# Mutating a nanobody against an OmpR-family response regulator

The target was a DNA-binding response regulator of the OmpR family from Phyllobacterium, possibly a single domain of it. Its site lay along a helix and a neighboring strand.

Target sequence: MTHLSKILIIVPDRGFRRSIEFALEVEGYKAVSFSTMDAASDEIQASKADCAVIDETALKNDSASWNTLRHVPIPVIMLVDRAHPFPEASFVRFLIKPVFGNALITEIRKLTGDKPDPSDTSLRENP

Starting nanobody sequence: QVQLVESGGGSVQAGGSLRLSCAASGSTLSNYIMGWFRQAPGKEREGVAALIVSDGSTYYANSVKGRFTVSLDNAKNTVYLQMNSLKPEDTALYYCAAGRDDDSRPSFFGGMQYWGQGTQVTVSA

Folding the sequences together gives this model.
Amino acid sequence: MTHLSKILIIVPDRGFRRSIEFALEVEGYKAVSFSTMDAASDEIQASKADCAVIDETALKNDSASWNTLRHVPIPVIMLVDRAHPFPEASFVRFLIKPVFGNALITEIRKLTGDKPDPSDTSLRENP
Amino acid sequence: QVQLVESGGGSVQAGGSLRLSCAASGSTLSNYIMGWFRQAPGKEREGVAALIVSDGSTYYANSVKGRFTVSLDNAKNTVYLQMNSLKPEDTALYYCAAGRDDDSRPSFFGGMQYWGQGTQVTVSA
């Protein structure tokens, strides 16, 4: 198992947060979780996690809150309820809830373990 | 002080079933998250299934989903792992673990405080 990467989880809903923690930890990742962006602030700025998994419900529904994602110094996977316009998606990957099977793990592995190869270019940031 | 004792392991042919038990003593489980873990020879210990006792939520690793079921008997203070459709790759030493279920936990498995000694499960082809 080579999944010793540290994953930051920011998910307000306790049940959903627990399910993500479990899913990552059974794959060998080190998970550190918070219910709010504010609570995670020091961990984000420390830049020691390999990526962050953030539920859109952790952000206020305004452009200023979404712009804070530009300043997160690690890759971000956003969990969203449905496809909808976002200010910018090129620095953020999106997964539409409910997140099934290995979809989240697959995205994390692409960010932490393997570089995308040319045959994998069909993967793109989208709802 | 919580003590956990696993039982129910054994040898079985592929496709068979086993039911593991994790008897707890020293405290009720009502405020705990219960986890089942396994360790195969030459591999690191991995999480298999979990139960949040307070609300009954259950969780399963993808490798066992649909085949394994975790459950609780409150009267016996015992957690079970029903293992169906067993495969040779399920061969491992299985452990039960418990940790307090509170909001200060930074991770799912990080707060597991008490561990059993393990029970062996061997699945032959």
């Amino acid at each position: 198992m080579t999944h010793l990467s540290k994953i930051l989880i920011i998910v307000p809903d306790r049940g959903f947060r627990r399910s993500i923690e479990f899913a990552l930890e059974v794959e060998g990742y080190k998970a550190v979780s918070f219910s709010t962006m504010d609570a995670a602030s020091d961990e984000i700025q420390a830049s020691k996690a390999d990526c962050a998994v953030i539920d859109e419900t952790a952000l206020k529904n305004d452009s200023a809150s979404w712009n804070t994602l530009r300043h997160v110094p690690i890759p971000v996977i956003m969990l969203v309820d449905r496809a909808h316009p976002f200010p910018e998606a090129s620095f953020v990957r999106f997964l539409i809830k409910p997140v099934f099977g290995n979809a989240l793990i697959t995205e994390i592995r692409k960010l932490t373990g393997d570089k995308p190869d040319p045959s994998d270019t069909s993967l793109r940031e989208n709802p | 002080q919580v003590q956990l004792v696993e039982s129910g392991g054994g040898s079985v042919q592929a496709g068979g079933s086993l039911r593991l038990s994790c008897a707890a003593s020293g405290s009720t489980l009502s405020n705990y998250i219960m986890g089942w873990f396994r360790q195969a020879p030459g591999k690191e210990r991995e999480g298999v299934a979990a139960l949040i006792v307070s609300d009954g939520s259950t969780y399963y690793a993808n490798s066992v989903k649909g085949r394994f079921t975790v459950s609780l008997d409150n009267a016996k203070n015992t957690v079970y792992l029903q293992m169906n459709s067993l495969k040779p790759e399920d061969t491992a030493l299985y452990y039960c673990a418990a940790g307090r279920d509170d909001d200060s936990r930074p991770s799912f498995f990080g707060g597991m405080q008490y561990w059993g000694q393990g029970t062996q499960v061997t699945v032959s082809a």

The target's helix presented basic Arg14, Arg17 and Arg18, acidic Glu21 and Glu25, and nonpolar Phe22 and Val26, while the strand supplied Ala31 and Ser33. The nanobody approached mainly through its CDR2 and CDR3 loops. Its numbering here is sequential along the chain, not an antibody scheme.

All structures and mutational effects were computed, not measured. Each mutant was made from, and compared with, the best design so far, called the working design.

## 1. Phe108Gly/Gly110Pro

The model indicated that Phe108Gly/Gly110Pro greatly weakened the interface. In the binder's CDR3, Phe108 had rested against target Arg18, Glu21 and Phe22, with backbone hydrogen bonds to Glu21 and Glu25, whereas Gly110 only grazed Glu25. The mutant could not be placed reliably. Glycine removed the ring and proline restricted the backbone, and either could have unsettled the loop. The starting sequence remained the working design.

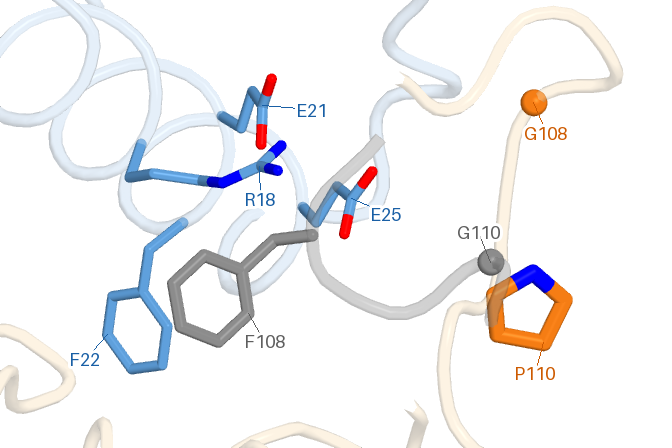
Phe108Gly/Gly110Pro is overlaid on the earlier pose near target Arg18, Glu21, Phe22 and Glu25, with old side chains gray, new ones orange and target residues blue. Each close-up shows one of several predicted models, with close polar atoms joined by dashes; only those that persist from model to model count as bonds in the text.

## 2. Tyr59Ile/Asp101Gln/Pro106Gln

The Tyr59Ile/Asp101Gln/Pro106Gln form was predicted to grip the target far less tightly. Tyr59 in CDR2 had covered target Arg18, Ser19 and Phe22. In CDR3, Asp101 had formed a salt bridge with Arg14, and Pro106 had hydrogen-bonded through its backbone to Ser33. A ring, a charge and a backbone constraint disappeared together, and no dependable pose remained. The mutant was discarded.

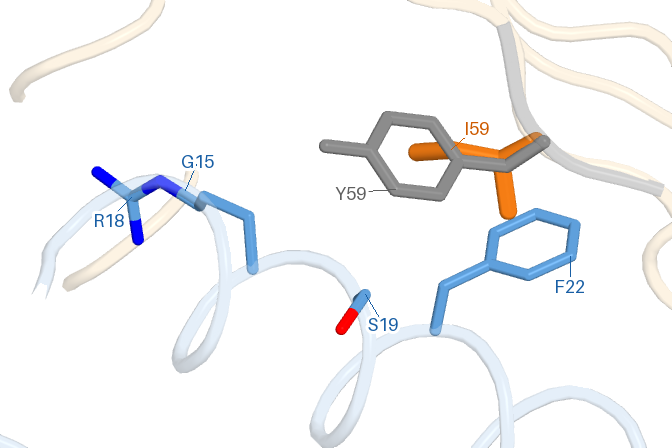
Tyr59Ile is overlaid on the earlier pose beside target Arg18, Ser19 and Phe22.

## 3. Ile52Asp/Pro106Gln/Phe108Lys

With Ile52Asp/Pro106Gln/Phe108Lys, computed affinity fell steeply. Ile52 in CDR2 had leaned on target Arg18, Pro106 had met the strand, and Phe108 had lain on the helix. Although aspartate might complement Arg18, and lysine the glutamates, no convincing complex emerged. Charged groups are costly to bury and may have been poor substitutes for nonpolar packing. None was kept.

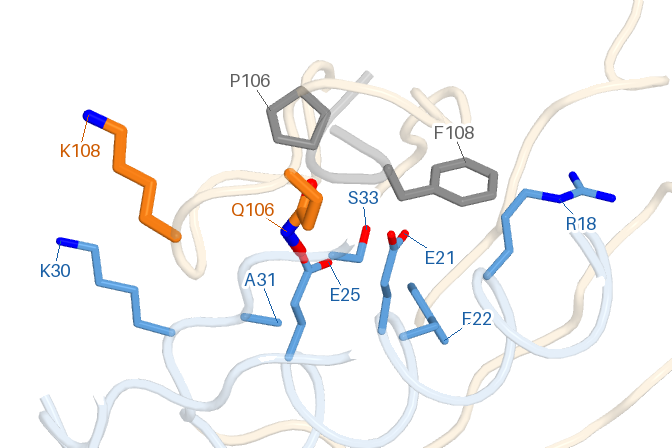
Pro106Gln/Phe108Lys is shown with target Arg18, Glu21, Phe22, Glu25 and Ser33.

## 4. Pro106Val/Phe108Tyr

The Pro106Val/Phe108Tyr mutant showed much poorer predicted binding, and its position on the target became uncertain. Tyrosine added only a hydroxyl to the ring that had contacted target Phe22, but valine also released proline's constraint at the Ser33 contact. Either the ring's niche was exacting or the loop needed its proline; this pair could not distinguish the two. The working design stood.

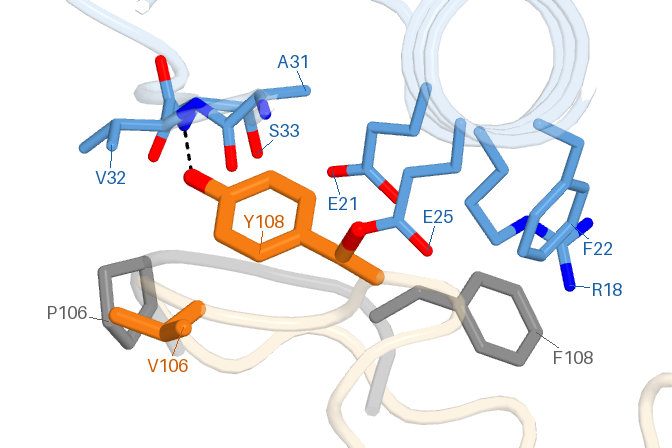
Pro106Val/Phe108Tyr is shown with target Glu21, Phe22, Glu25 and Ser33.

## 5. Tyr59Trp/Phe108Asn/Phe109Trp

In the prediction, Tyr59Trp/Phe108Asn/Phe109Trp appeared to impair binding severely. All three original rings had touched target Phe22, with CDR3's Phe109 also reaching Glu25 and Val26. Enlarging two and exchanging the third for a small amide plausibly spoiled their joint fit. No credible pose was found, and the mutant was dropped.

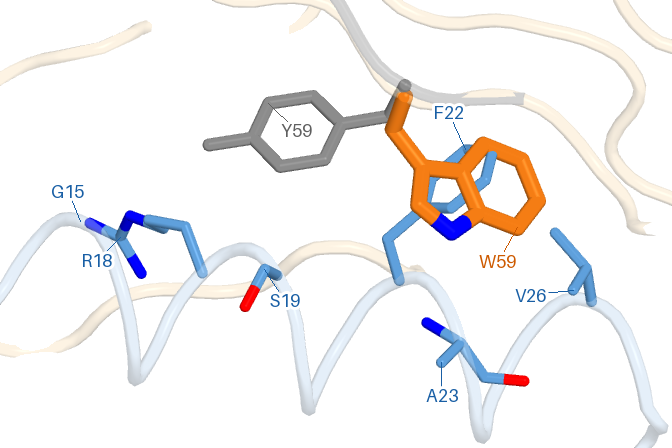
Tyr59Trp is overlaid on the earlier pose near target Arg18, Ser19, Phe22 and Val26.

## 6. Ala50Val/Asp101Gln

According to the model, Ala50Val/Asp101Gln weakened the interface drastically, leaving no trustworthy pose. Ala50 in CDR2 had touched target Phe22, where branched valine may have been too bulky. Glutamine also removed the charge that Asp101 had offered Arg14. Both Asp101Gln mutants had fared badly, but each carried other mutations. This pair was set aside.

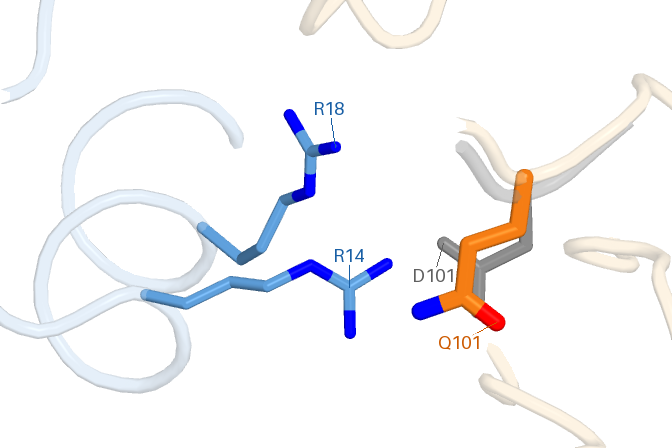
Asp101Gln is overlaid on the earlier pose beside target Arg14 and Arg18.

## 7. Ser54Asp/Asp55Ser/Arg100Lys

The Ser54Asp/Asp55Ser/Arg100Lys form was predicted to hold the target far more tightly. The mutations moved an acid one place along CDR2 and exchanged one base for another in CDR3, preserving net charge. None of these positions touched the target consistently, before or after, and Asp101 actually lost its salt bridge to target Arg14. Binder Asp103 now paired with Arg17 as well as Arg14. An indirect effect on loop shape was possible, but the contacts did not clearly explain the gain. This mutant became the working design.

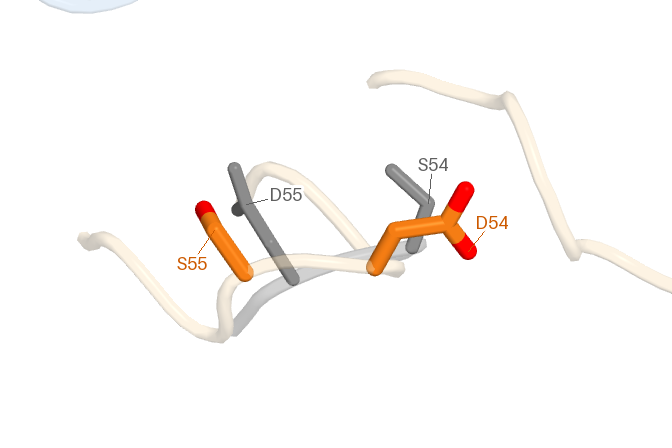
Ser54Asp/Asp55Ser is shown, with no target residue near enough to draw.

## 8. Asp103Tyr/Phe108Met

When Asp103Tyr/Phe108Met was introduced, predicted affinity dropped sharply. In CDR3, Asp103 had bridged target Arg14 and Arg17, which neutral tyrosine could not do. Methionine kept position 108 nonpolar but lacked the flat ring that had lain against Arg18 and Phe22. Either loss might explain the absence of a reliable pose. Neither mutation was retained.

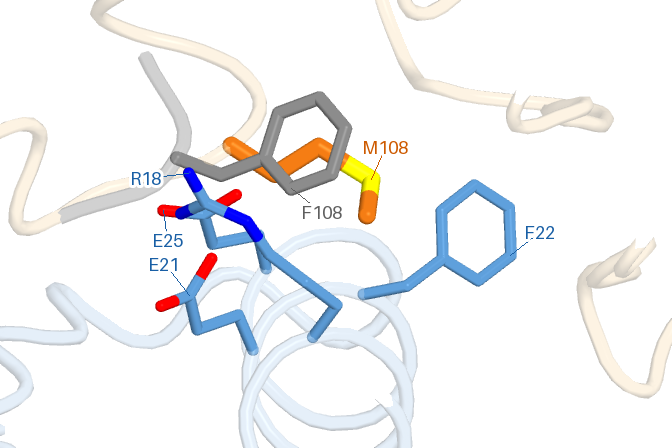
Phe108Met is shown with target Arg18, Glu21, Phe22 and Glu25.

## 9. Ser107Ile/Phe109Trp

The Ser107Ile/Phe109Trp mutant displayed far poorer modelled binding, with no well-defined complex. Ser107 in CDR3 had hydrogen-bonded to target Glu25 while touching Ala31. Isoleucine replaced its hydroxyl with nonpolar bulk, and tryptophan enlarged the ring beside Phe22 and Val26. Crowding at either position was a plausible cause. The working design was unchanged.

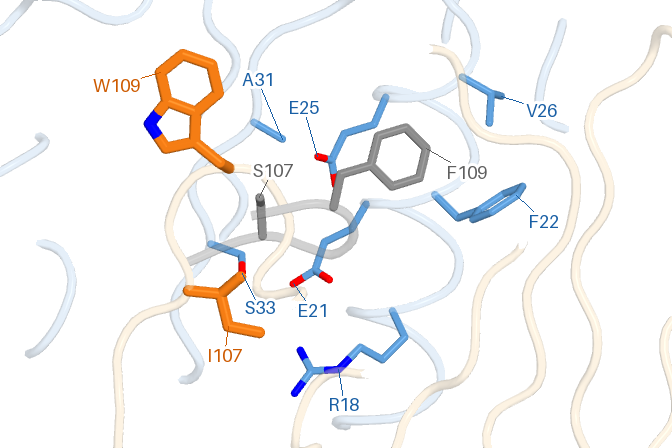
Ser107Ile/Phe109Trp is overlaid on the earlier pose near target Phe22, Glu25, Val26 and Ala31.

## 10. Ser107Val/Phe108Ile

Ser107Val/Phe108Ile appeared to reduce computed binding greatly, and the mutant could not be positioned with confidence. Valine could not donate serine's side-chain hydrogen bond to target Glu25, and isoleucine offered Phe22 no aromatic face. Both branch close to the backbone, which may also have distorted this stretch of CDR3. The pair was rejected.

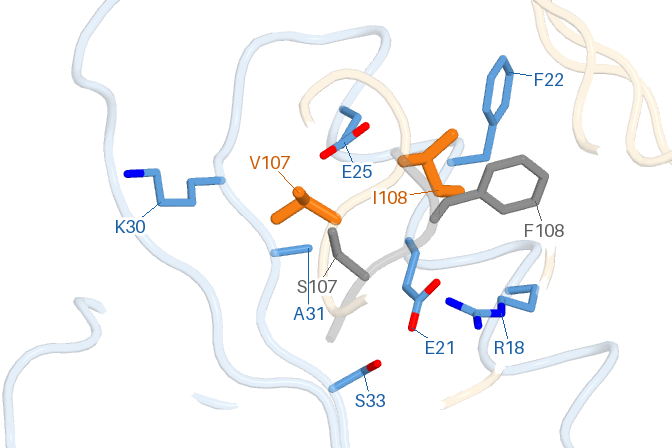
Ser107Val/Phe108Ile is shown with target Glu21, Phe22, Glu25 and Ala31.

## 11. Arg105Leu/Phe109Leu

The model suggested that Arg105Leu/Phe109Leu weakened the interface markedly, although a pose survived. Arg105 in CDR3 had lain against target Arg18 despite their like charges. Leucine removed that pairing, kept the packing and added a backbone hydrogen bond.

Leu109, however, retained only its backbone bond to Glu25, losing phenylalanine's packing on Phe22, Glu25 and Val26. Elsewhere, binder Ser107 left Ala31 and Asp101 came against Arg14. The lost ring was the likelier cause, though it was not tested alone. The mutant was not carried forward.

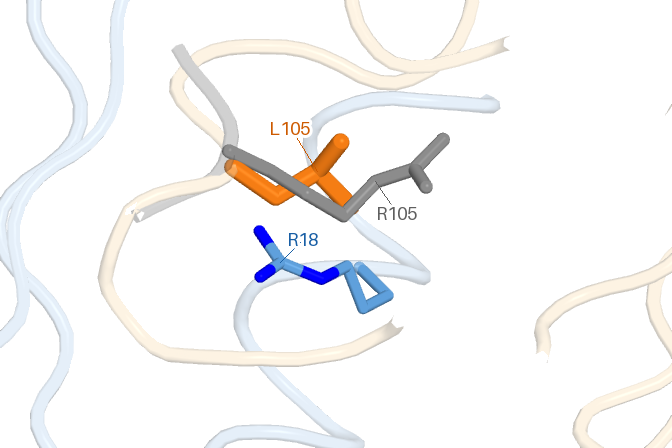
Arg105Leu is shown beside target Arg18.

## 12. Ser30Asp/Met112Phe

The Ser30Asp/Met112Phe form was expected to grip the target more tightly. Neither position 30 in CDR1 nor position 112 in CDR3 made lasting target contact in either design, yet the pose shifted. Binder Tyr59 gained a hydrogen bond to target Ser19. Ala50 left Phe22, framework Ala61 left Val26, and Ser107 lost its bond to Glu25. Phenylalanine may have altered how CDR3 was supported, but these exchanges did not account for the gain. The mutant became the working design.

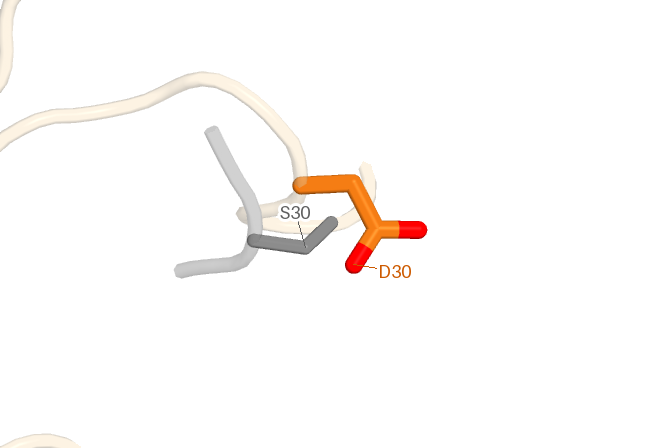
Ser30Asp is shown, with no target residue within drawing range.

## 13. Ile52Glu/Asp103Tyr/Phe108Lys

With Ile52Glu/Asp103Tyr/Phe108Lys in place, predicted affinity fell a long way, and no dependable pose was obtained. Ile52 had packed against target Arg18, while Asp103 had paired with Arg14 and Arg17 and touched Ser35. Removing that acid while putting a charge in place of the Phe108 ring probably disturbed both the ionic and nonpolar parts of the interface. The mutant was discarded.

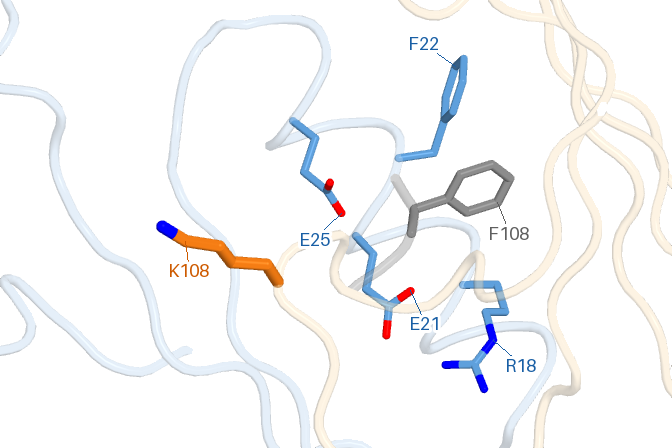
Phe108Lys is overlaid on the earlier pose near target Arg18, Glu21, Phe22 and Glu25.

## 14. Ile33Ala/Gln113Asp

The Ile33Ala/Gln113Asp mutant showed better predicted binding. Ile33 in CDR1 had only brushed target Arg18, and alanine made no persistent contact. Position 113 in CDR3 had none before or after. Binder Ala50 returned to Phe22, and Ser107 regained its bond to Glu25. Tyr59 gave up its Ser19 hydrogen bond and settled against Arg18, which Ile52 no longer touched. The smaller alanine may have allowed this repacking, although the aspartate could also have contributed. Both mutations entered the working design.

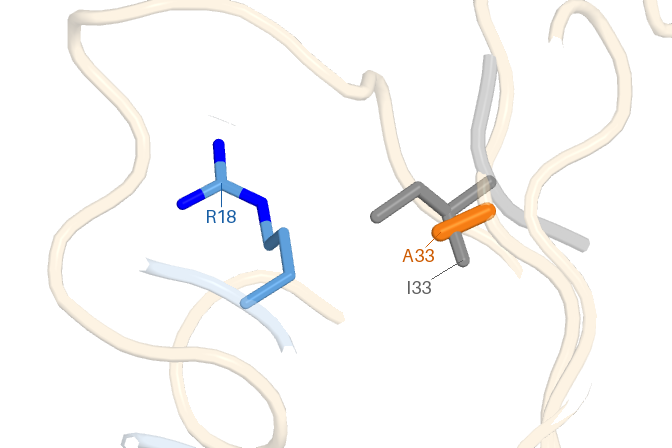
Ile33Ala is shown beside target Arg18.

## 15. Asp102Gln/Ser107Tyr

Asp102Gln/Ser107Tyr appeared to damage predicted binding severely, leaving the pose unresolved. Asp102 in CDR3 had made a backbone hydrogen bond to target Arg18. Glutamine could in principle keep that bond, but removed a negative charge near the arginines. Tyrosine, like isoleucine and valine earlier, may have been too large for Ser107's place by Glu25 and Ala31. The working design was retained.

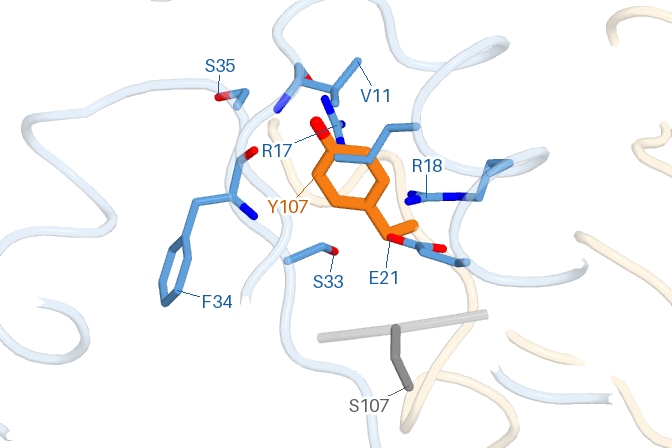
Ser107Tyr is shown with target Arg17, Arg18, Glu21 and Ser33.

## The final design and the target's preferences

The best design was mutant 14, carrying Ser30Asp/Ile33Ala/Ser54Asp/Asp55Ser/Arg100Lys/Met112Phe/Gln113Asp. Its interface was modelled with confidence, and its predicted binding far exceeded that of the start.

Final sequence: QVQLVESGGGSVQAGGSLRLSCAASGSTLDNYAMGWFRQAPGKEREGVAALIVDSGSTYYANSVKGRFTVSLDNAKNTVYLQMNSLKPEDTALYYCAAGKDDDSRPSFFGGFDYWGQGTQVTVSA

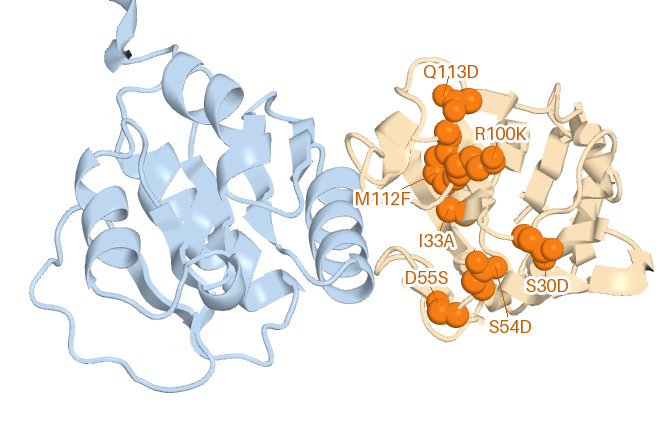
The final complex is shown with the target pale blue, the binder pale orange and the side chains that differ from the start as orange spheres.

The predictions favored keeping a nonpolar cluster around target Phe22, formed by the binder's aromatic Tyr59, Phe108 and Phe109 and small Ala50. They also favored acidic CDR3 residues facing the target's arginines. In the final model, Asp103 bridged Arg14 and Arg17, Asp101 bridged Arg18, and Asp102 made a backbone hydrogen bond to Arg18. Conformationally restricted Pro106 met Ser33, and small, polar Ser107 fitted beside Glu25 and Ala31.

Because mutations always came in groups, these preferences were inferences. Within that limit, the predictions argued against replacing the three rings, even with other aromatics, neutralizing the aspartates at 101 to 103, removing Pro106 or enlarging Ser107. Every predicted gain left those residues in place and changed positions with little or no direct contact with the target.